User: The target is Drosophila EF-hand calcium-binding domain-containing protein 2, isoform X3.

Target sequence: MEVGVTLNNELETQIAEAFCIFDTHGDKYIDTRNVGHVLRFLGCVPSEKEVQEVIKATESVSYSGESHLTKFVTHVSQLLMDRHYYPQNGTSLDRKAFRGL

Starting nanobody, numbered sequentially along the chain: QVQLQESGGGLVQTGGSLRLSCKASGRLSGVRAYAWSRQAPGKQREFVASIFASSGSAYYSGSVKGRFTVSRDNAKETVYLQMNDLKPEDSAVYYCAAGRFIIALINGGGPAYWGRGTQVTVSS

Backbone model:
Amino acid sequence: MEVGVTLNNELETQIAEAFCIFDTHGDKYIDTRNVGHVLRFLGCVPSEKEVQEVIKATESVSYSGESHLTKFVTHVSQLLMDRHYYPQNGTSLDRKAFRGL
Amino acid sequence: QVQLQESGGGLVQTGGSLRLSCKASGRLSGVRAYAWSRQAPGKQREFVASIFASSGSAYYSGSVKGRFTVSRDNAKETVYLQMNDLKPEDSAVYYCAAGRFIIALINGGGPAYWGRGTQVTVSS
């Protein structure tokens, strides 16, 4: 799987790796219907509203219904950094995921 | 089966310091990141600190930022949590985790190796 964008840190690399698993054609686009799946594969616990916000921010102008790798990596990385990794909830004993991105 | 083992916990006075260590009992498969979390009695487990194995980039919860430092010694394959300026609110069982995606470790989800925990008690 090919990653043809500049990645500035290991977090961006992991986001790109998850995205590229869903990039079945290898052209740096995924169907926006898979955005939630990419986020969950990374370990995020997004609400439907959060998924839709990521779709809106990352959907290609040129290819409606598809999100581009560069927009996805940039946007998701910024969201995670802005959160400062402060989980809202979590059930640690049962290994349930914490809420939010 | 491979397990993580935390050590270094104990009783310390407010303002004191402790250093936790985390080691695997064997080879870890697919690990790229480590995290520390903690759980106090009657409370939910919360994220404390995380670190990428390769780059050493670290991320912290707001409650510990500036007081705690996570680090890794590649040669010893050991992850540390240096805890300074300890407060009674830091009293908890501290858990180490290791896995592929750092976000999964922070959120407490996904496939991961976990330790059994080490108790930290901060007295007034």

Advisor: All structures and binding changes here are computed predictions, not laboratory measurements.

User: In the first trial, is binding to the target diminished in the Phe52Tyr + Ser54Arg variant?

Advisor: Yes, it is predicted to be diminished. In the binder's CDR2, Phe52 rests against target Glu10, Leu11 and Gln14. Tyrosine gives up Leu11 and hydrogen-bonds to target Tyr86 as the binder repositions. Ser54 only grazes target Glu10, and arginine finds no lasting partner. Either edit could be responsible, so the starting design remains the parent sequence.

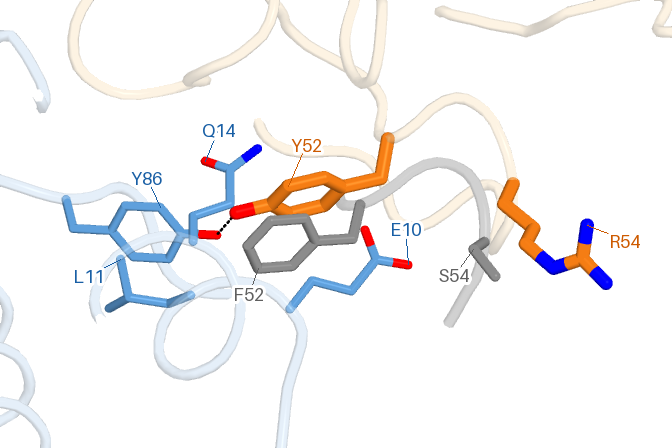
Phe52Tyr + Ser54Arg near target Glu10, Leu11, Gln14 and Tyr86, with old side chains gray, new ones orange and target residues blue. Only one of the repeated predictions is pictured each time, with dashes for its possible hydrogen bonds; some don't hold up in repeat predictions, and the text doesn't count them.

User: Does Tyr113Gly improve binding to the target?

Advisor: No, it's predicted to be roughly neutral. Neither residue at this CDR3 position holds on to the target, which probably explains why the ring is dispensable. The edit is not kept.

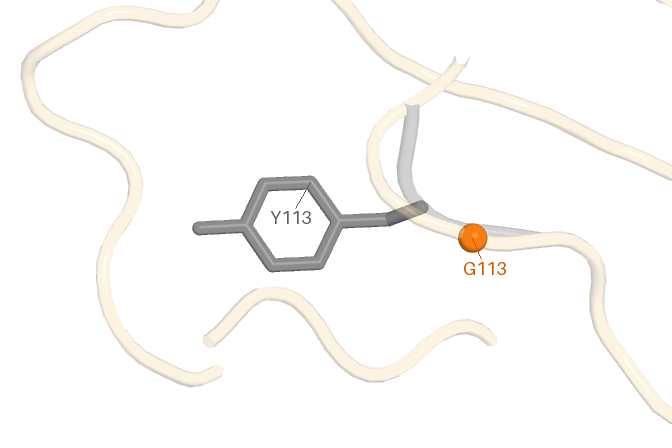
Tyr113Gly, with the old binder overlaid on the new pose and no target residue near enough to draw.

User: Does Asn107Val + Gly109Leu reduce the binder's affinity for the target?

Advisor: Yes, predicted affinity falls sharply. In CDR3, Asn107 hydrogen-bonds to the backbone of target Gly43. Valine cannot, and lies against target Gly100 and Leu101 instead. Leu109 reaches target Val45, but binder Ile103 loses target Gly43 and Cys44. Losing a polar anchor may unseat the loop, though the added bulk at 109 could also contribute. Both edits are dropped.

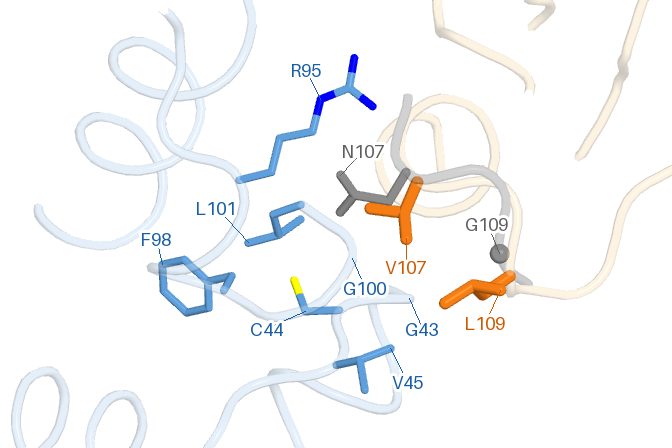
Asn107Val + Gly109Leu, with target residues including Gly43, Val45, Gly100 and Leu101.

User: What would you expect Ile106Phe + Asn107Tyr to do to the strength of binding, if anything?

Advisor: Probably weaken it. Binder position 106 moves from target Tyr85 to Arg83 and His84. Tyr107 spreads across target Gly43, Cys44, Leu80, Phe98 and Arg99, but without the hydrogen bond to Gly43, and binder Ile103 again loses Gly43 and Cys44. The rings seem to displace a useful neighbor, and the parent sequence stands.

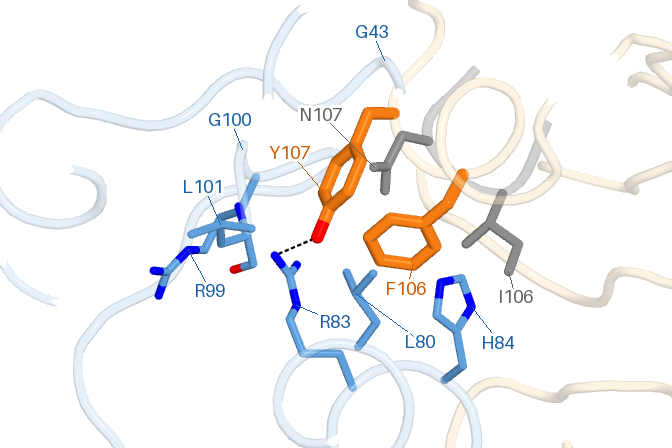
Ile106Phe + Asn107Tyr, with target residues including Gly43, Leu80, Arg83, His84 and Arg99.

User: Classify the effect of Arg32Lys + Phe52Tyr on interface affinity: enhancing, neutral, or detrimental?

Advisor: Detrimental, by prediction. Lysine preserves the salt bridge from CDR1 to target Glu17. Tyr52 keeps phenylalanine's contacts and adds a hydrogen bond to the backbone of target Leu11. However, the binder settles differently, losing the touch of its Phe47 on target Tyr85 and its Tyr59 on target Met81. Tyr52 has now appeared in two setbacks, though never alone. Neither edit is kept.

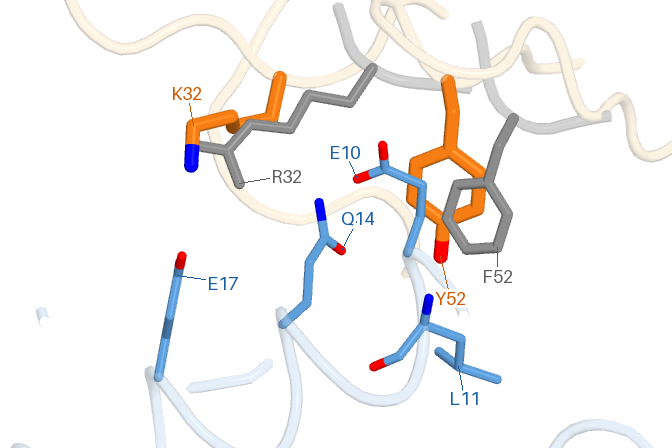
Arg32Lys + Phe52Tyr beside target Glu10, Leu11, Gln14 and Glu17.

User: Is binding diminished in the Ser55Asp variant?

Advisor: No, it is predicted to be undiminished. Ser55 in CDR2 hydrogen-bonds to target Glu10, whereas aspartate, sharing that residue's charge, only brushes it. Binder Arg32 and Ser54 take up Glu10 instead, which may compensate. With no gain, Ser55 stays.

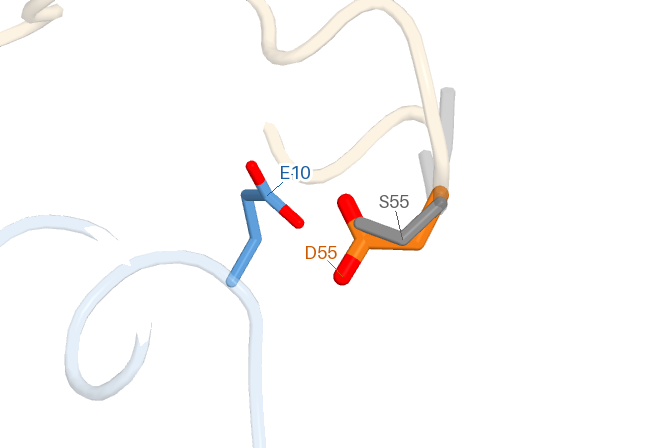
Ser55Asp beside target Glu10.

User: Does Tyr59Leu improve binding?

Advisor: No, the prediction is roughly neutral. This CDR2 position exchanges target Met81 for Leu7, which binder Phe52 now also touches. One hydrophobic contact apparently substitutes for another, and the parent sequence is unchanged.

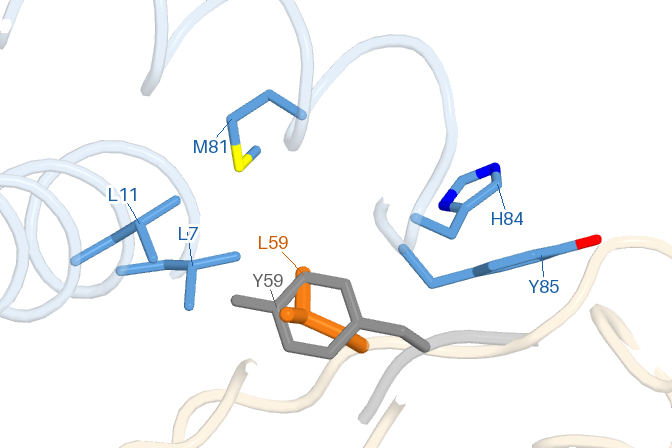
Tyr59Leu, with target residues including Leu7, Leu11 and Met81.

User: Does Tyr59Leu + Ala104Thr reduce affinity?

Advisor: Yes, predicted affinity drops steeply, and no reliable binding arrangement emerges. Since Tyr59Leu alone is neutral, the evidence points to Ala104Thr, at least in this pairing. Ala104 in CDR3 forms a backbone-to-backbone hydrogen bond with target Leu42, a close approach that may leave no room for branched threonine. The new contacts are too uncertain to confirm this, and the pair is discarded.

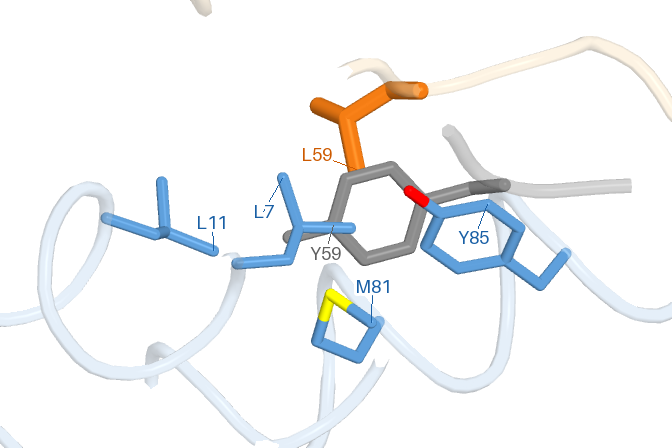
The Tyr59Leu edit, with target Leu7, Leu11, Met81 and Tyr85.

User: What would you expect from Tyr59Trp + Asn107Asp?

Advisor: Probably stronger binding. Tryptophan's broad ring keeps target Met81 and extends over Tyr85, Tyr86 and Pro87. Nearby, binder Ala58, Tyr60 and Gly62 form backbone hydrogen bonds with target Gln88, Tyr86 and His84, respectively. Asp107 gives up the bond to target Gly43 but touches Cys44 and forms a salt bridge with Arg83. Either edit may contribute, and both enter the parent sequence.

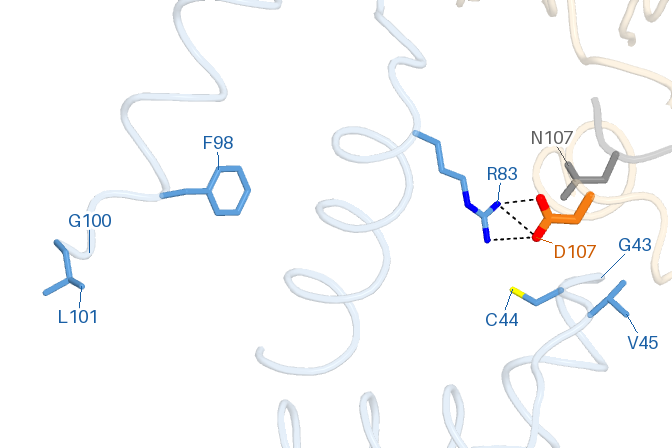
The Asn107Asp edit, with target residues including Gly43, Cys44 and Arg83.

User: How would you classify the effect of Arg100His + Asp107Asn on affinity?

Advisor: Enhancing, according to the prediction. In CDR3, His100 retains the backbone hydrogen bond to target Gln14. It replaces arginine's salt bridge to target Glu17 with a hydrogen bond and close contact with that residue. Restored Asn107 trades target Arg83 for the Gly43 backbone bond and touches Val45, while binder Ile103 regains Gly43. A snug fit may matter more here than charge pairing, though the edits' shares cannot be separated. This variant becomes the parent sequence.

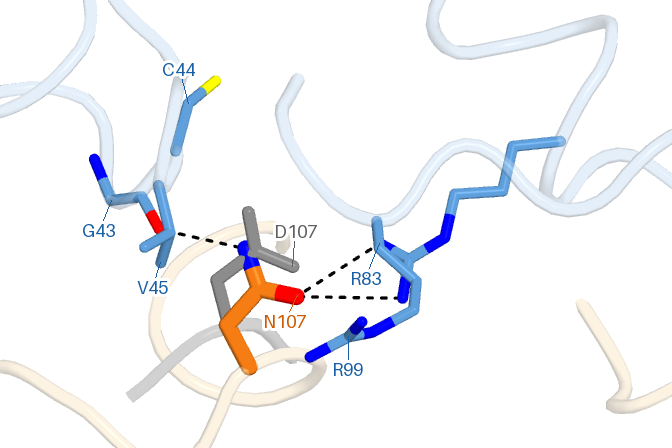
The Asp107Asn edit, with target residues including Gly43, Val45 and Arg83.

User: Is binding diminished in the Gly109Val variant?

Advisor: No; it is predicted to be enhanced. Glycine offers the target no side chain, whereas valine settles against target Gly43, and binder Trp59 gains target Leu11 as the complex adjusts. Valine may both fill a gap and stiffen CDR3. The earlier loss with leucine here involved a larger side chain and the removal of Asn107, so it doesn't rule out a compact hydrophobic residue. Val109 is carried forward.

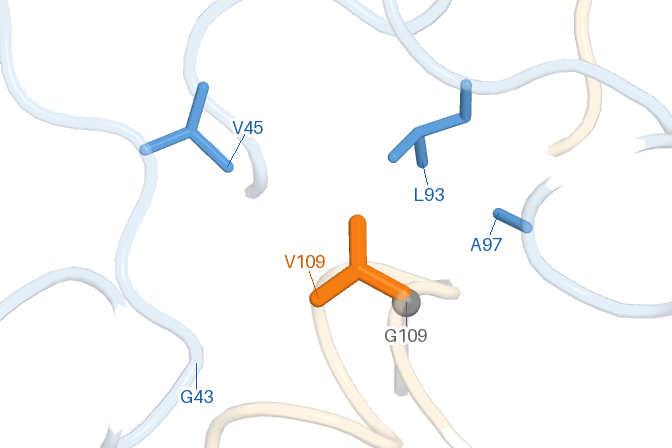
Gly109Val near target Gly43, Val45, Leu93 and Ala97, with the old binder overlaid on the new pose.

User: Does Arg32Tyr improve binding?

Advisor: No, it is computed to be roughly neutral. In the current parent sequence, Arg32 forms a salt bridge with target Glu10. Tyrosine loses it and merely skims target Gln14, suggesting that this charge pair contributes little. The edit is not adopted.

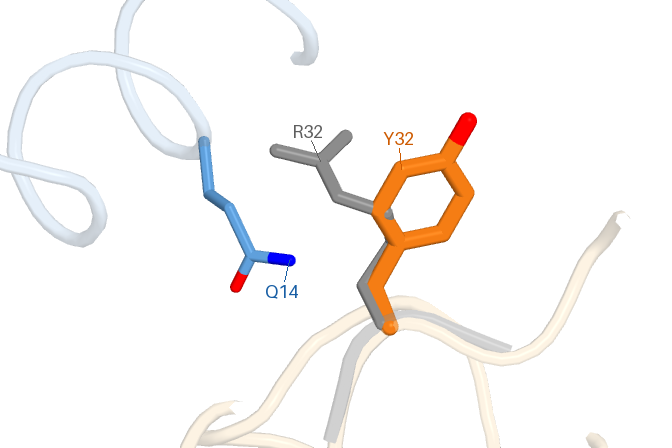
Arg32Tyr near target Gln14, with the old binder overlaid on the new pose.

User: Does Gly108Asn reduce affinity?

Advisor: No, predicted affinity seems steady. Although this CDR3 position lies between two that touch the target, neither glycine nor asparagine engages it consistently. The parent sequence keeps Gly108.

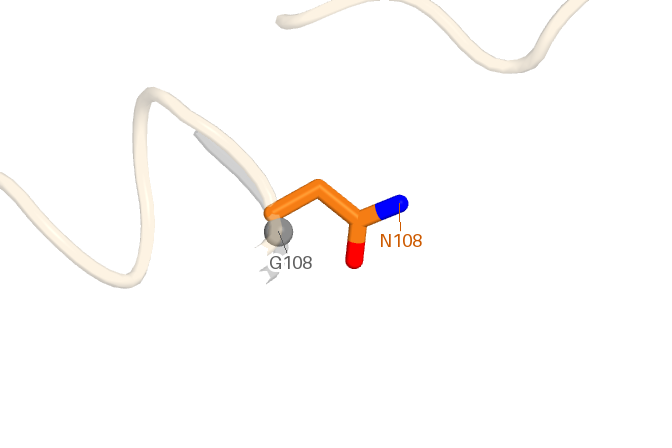
Gly108Asn, with the old binder overlaid on the new pose and no target residue within drawing range.

User: What would you expect Phe52Ser to do to binding strength?

Advisor: Probably weaken it greatly. Serine hydrogen-bonds to target Glu10 but cannot cover Leu11 and Gln14 as the ring does. Binder Trp59 also loses target Leu11, and binder Asn107 loses target Val45. This single edit suggests that the nonpolar ring helps seat the whole binder, and that new polar contacts are poor compensation. Phe52 stays.

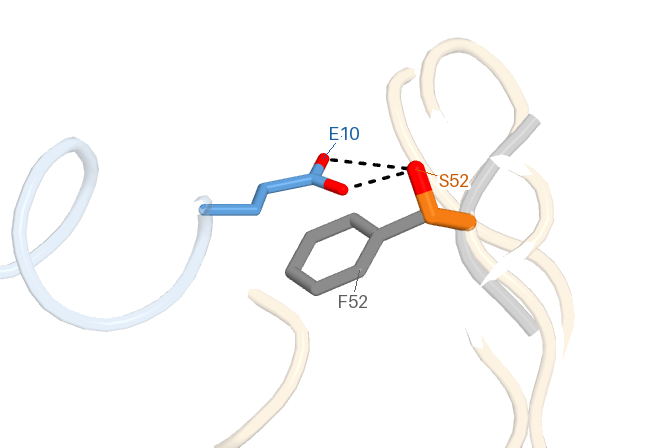
Phe52Ser beside target Glu10, with the old binder overlaid on the new pose.

User: Is Phe52Tyr + Ile103Leu enhancing, neutral, or detrimental for affinity?

Advisor: Strongly detrimental, by prediction. Tyr52 hydrogen-bonds to target Gln14 and the backbone of Leu11, but no longer nestles against Leu11. In CDR3, Leu103 keeps target Leu11, Gly43 and Leu80 while exchanging Cys44 for Leu42. These modest changes don't readily explain so large a loss. Tyrosine's hydroxyl may fit poorly, or leucine's different branching may matter. Neither edit is retained.

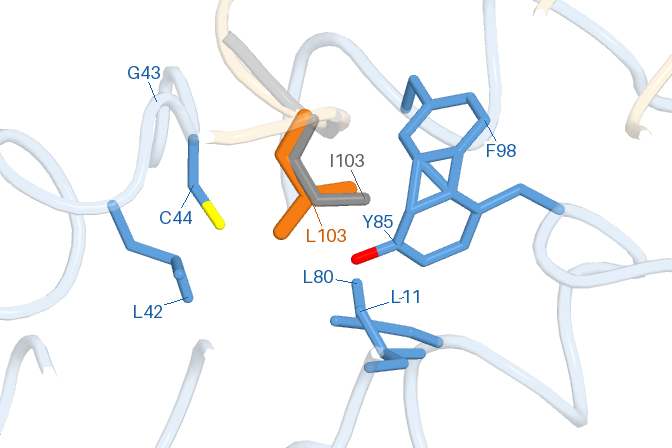
The Ile103Leu edit among target residues including Leu11, Leu42, Gly43, Cys44 and Leu80, with the old binder overlaid on the new pose.

User: Is binding diminished in the Ile103Val variant?

Advisor: No, it is predicted to be undiminished. The shorter valine loses target Leu11 but gains Leu42 and holds Gly43, Cys44 and Leu80. Like isoleucine, it branches next to the backbone, which may preserve the loop's fit. With no advantage, Ile103 stays.

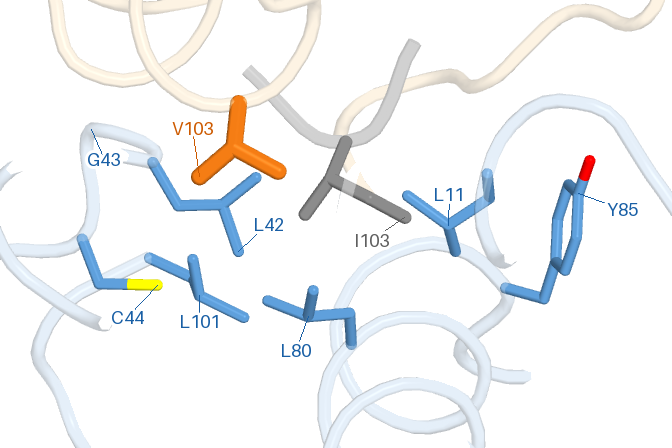
Ile103Val among target residues including Leu11, Leu42, Gly43, Cys44 and Leu80.

User: Which design is best overall, and what does this target want from a binder?

Advisor: The best carries Tyr59Trp + Arg100His + Gly109Val. It is predicted to bind far better than the starting design, with a confidently modelled interface.

Final sequence: QVQLQESGGGLVQTGGSLRLSCKASGRLSGVRAYAWSRQAPGKQREFVASIFASSGSAWYSGSVKGRFTVSRDNAKETVYLQMNDLKPEDSAVYYCAAGHFIIALINGVGPAYWGRGTQVTVSS

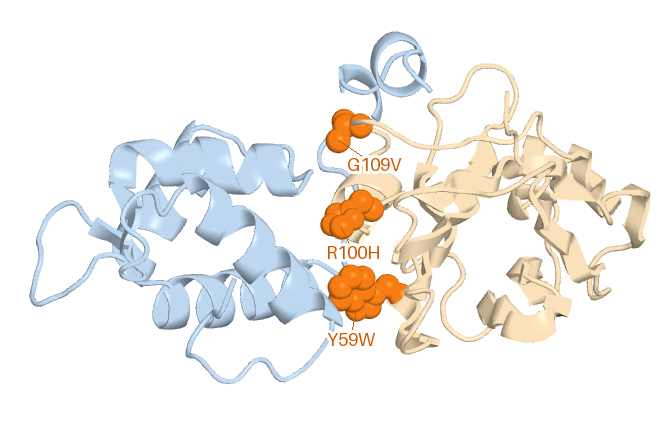
The whole final complex, with the target pale blue, the binder pale orange and side chains that differ from the start as orange spheres.

The predictions favor nonpolar coverage of the target's helical surface, held in place by hydrogen bonds. In CDR2, they favor Phe52 against target Glu10, Leu11 and Gln14. Trp59 ends up on target Leu11 too, although its benefit is never isolated.

In CDR3, His100 meets target Glu17, and the backbones of His100 and Ile102 bond to target Gln14. Phe101, never varied, covers target Ala18, Phe41 and Leu42. Around target Gly43, the favored side chains are isoleucine or valine at 103, small alanine at 104, a compact polar residue such as asparagine at 107, and valine at 109. Positions 32, 55, 108 and 113 tolerate the replacements tried, without gain.

The clearest edit to avoid is shrinking Phe52 to serine, followed by threonine at 104. Tyrosine at 52, leucine at 103, phenylalanine at 106, and valine or tyrosine at 107 also warrant caution, though each appears only alongside another edit. Extra hydrogen bonds or larger side chains do not by themselves improve predicted binding.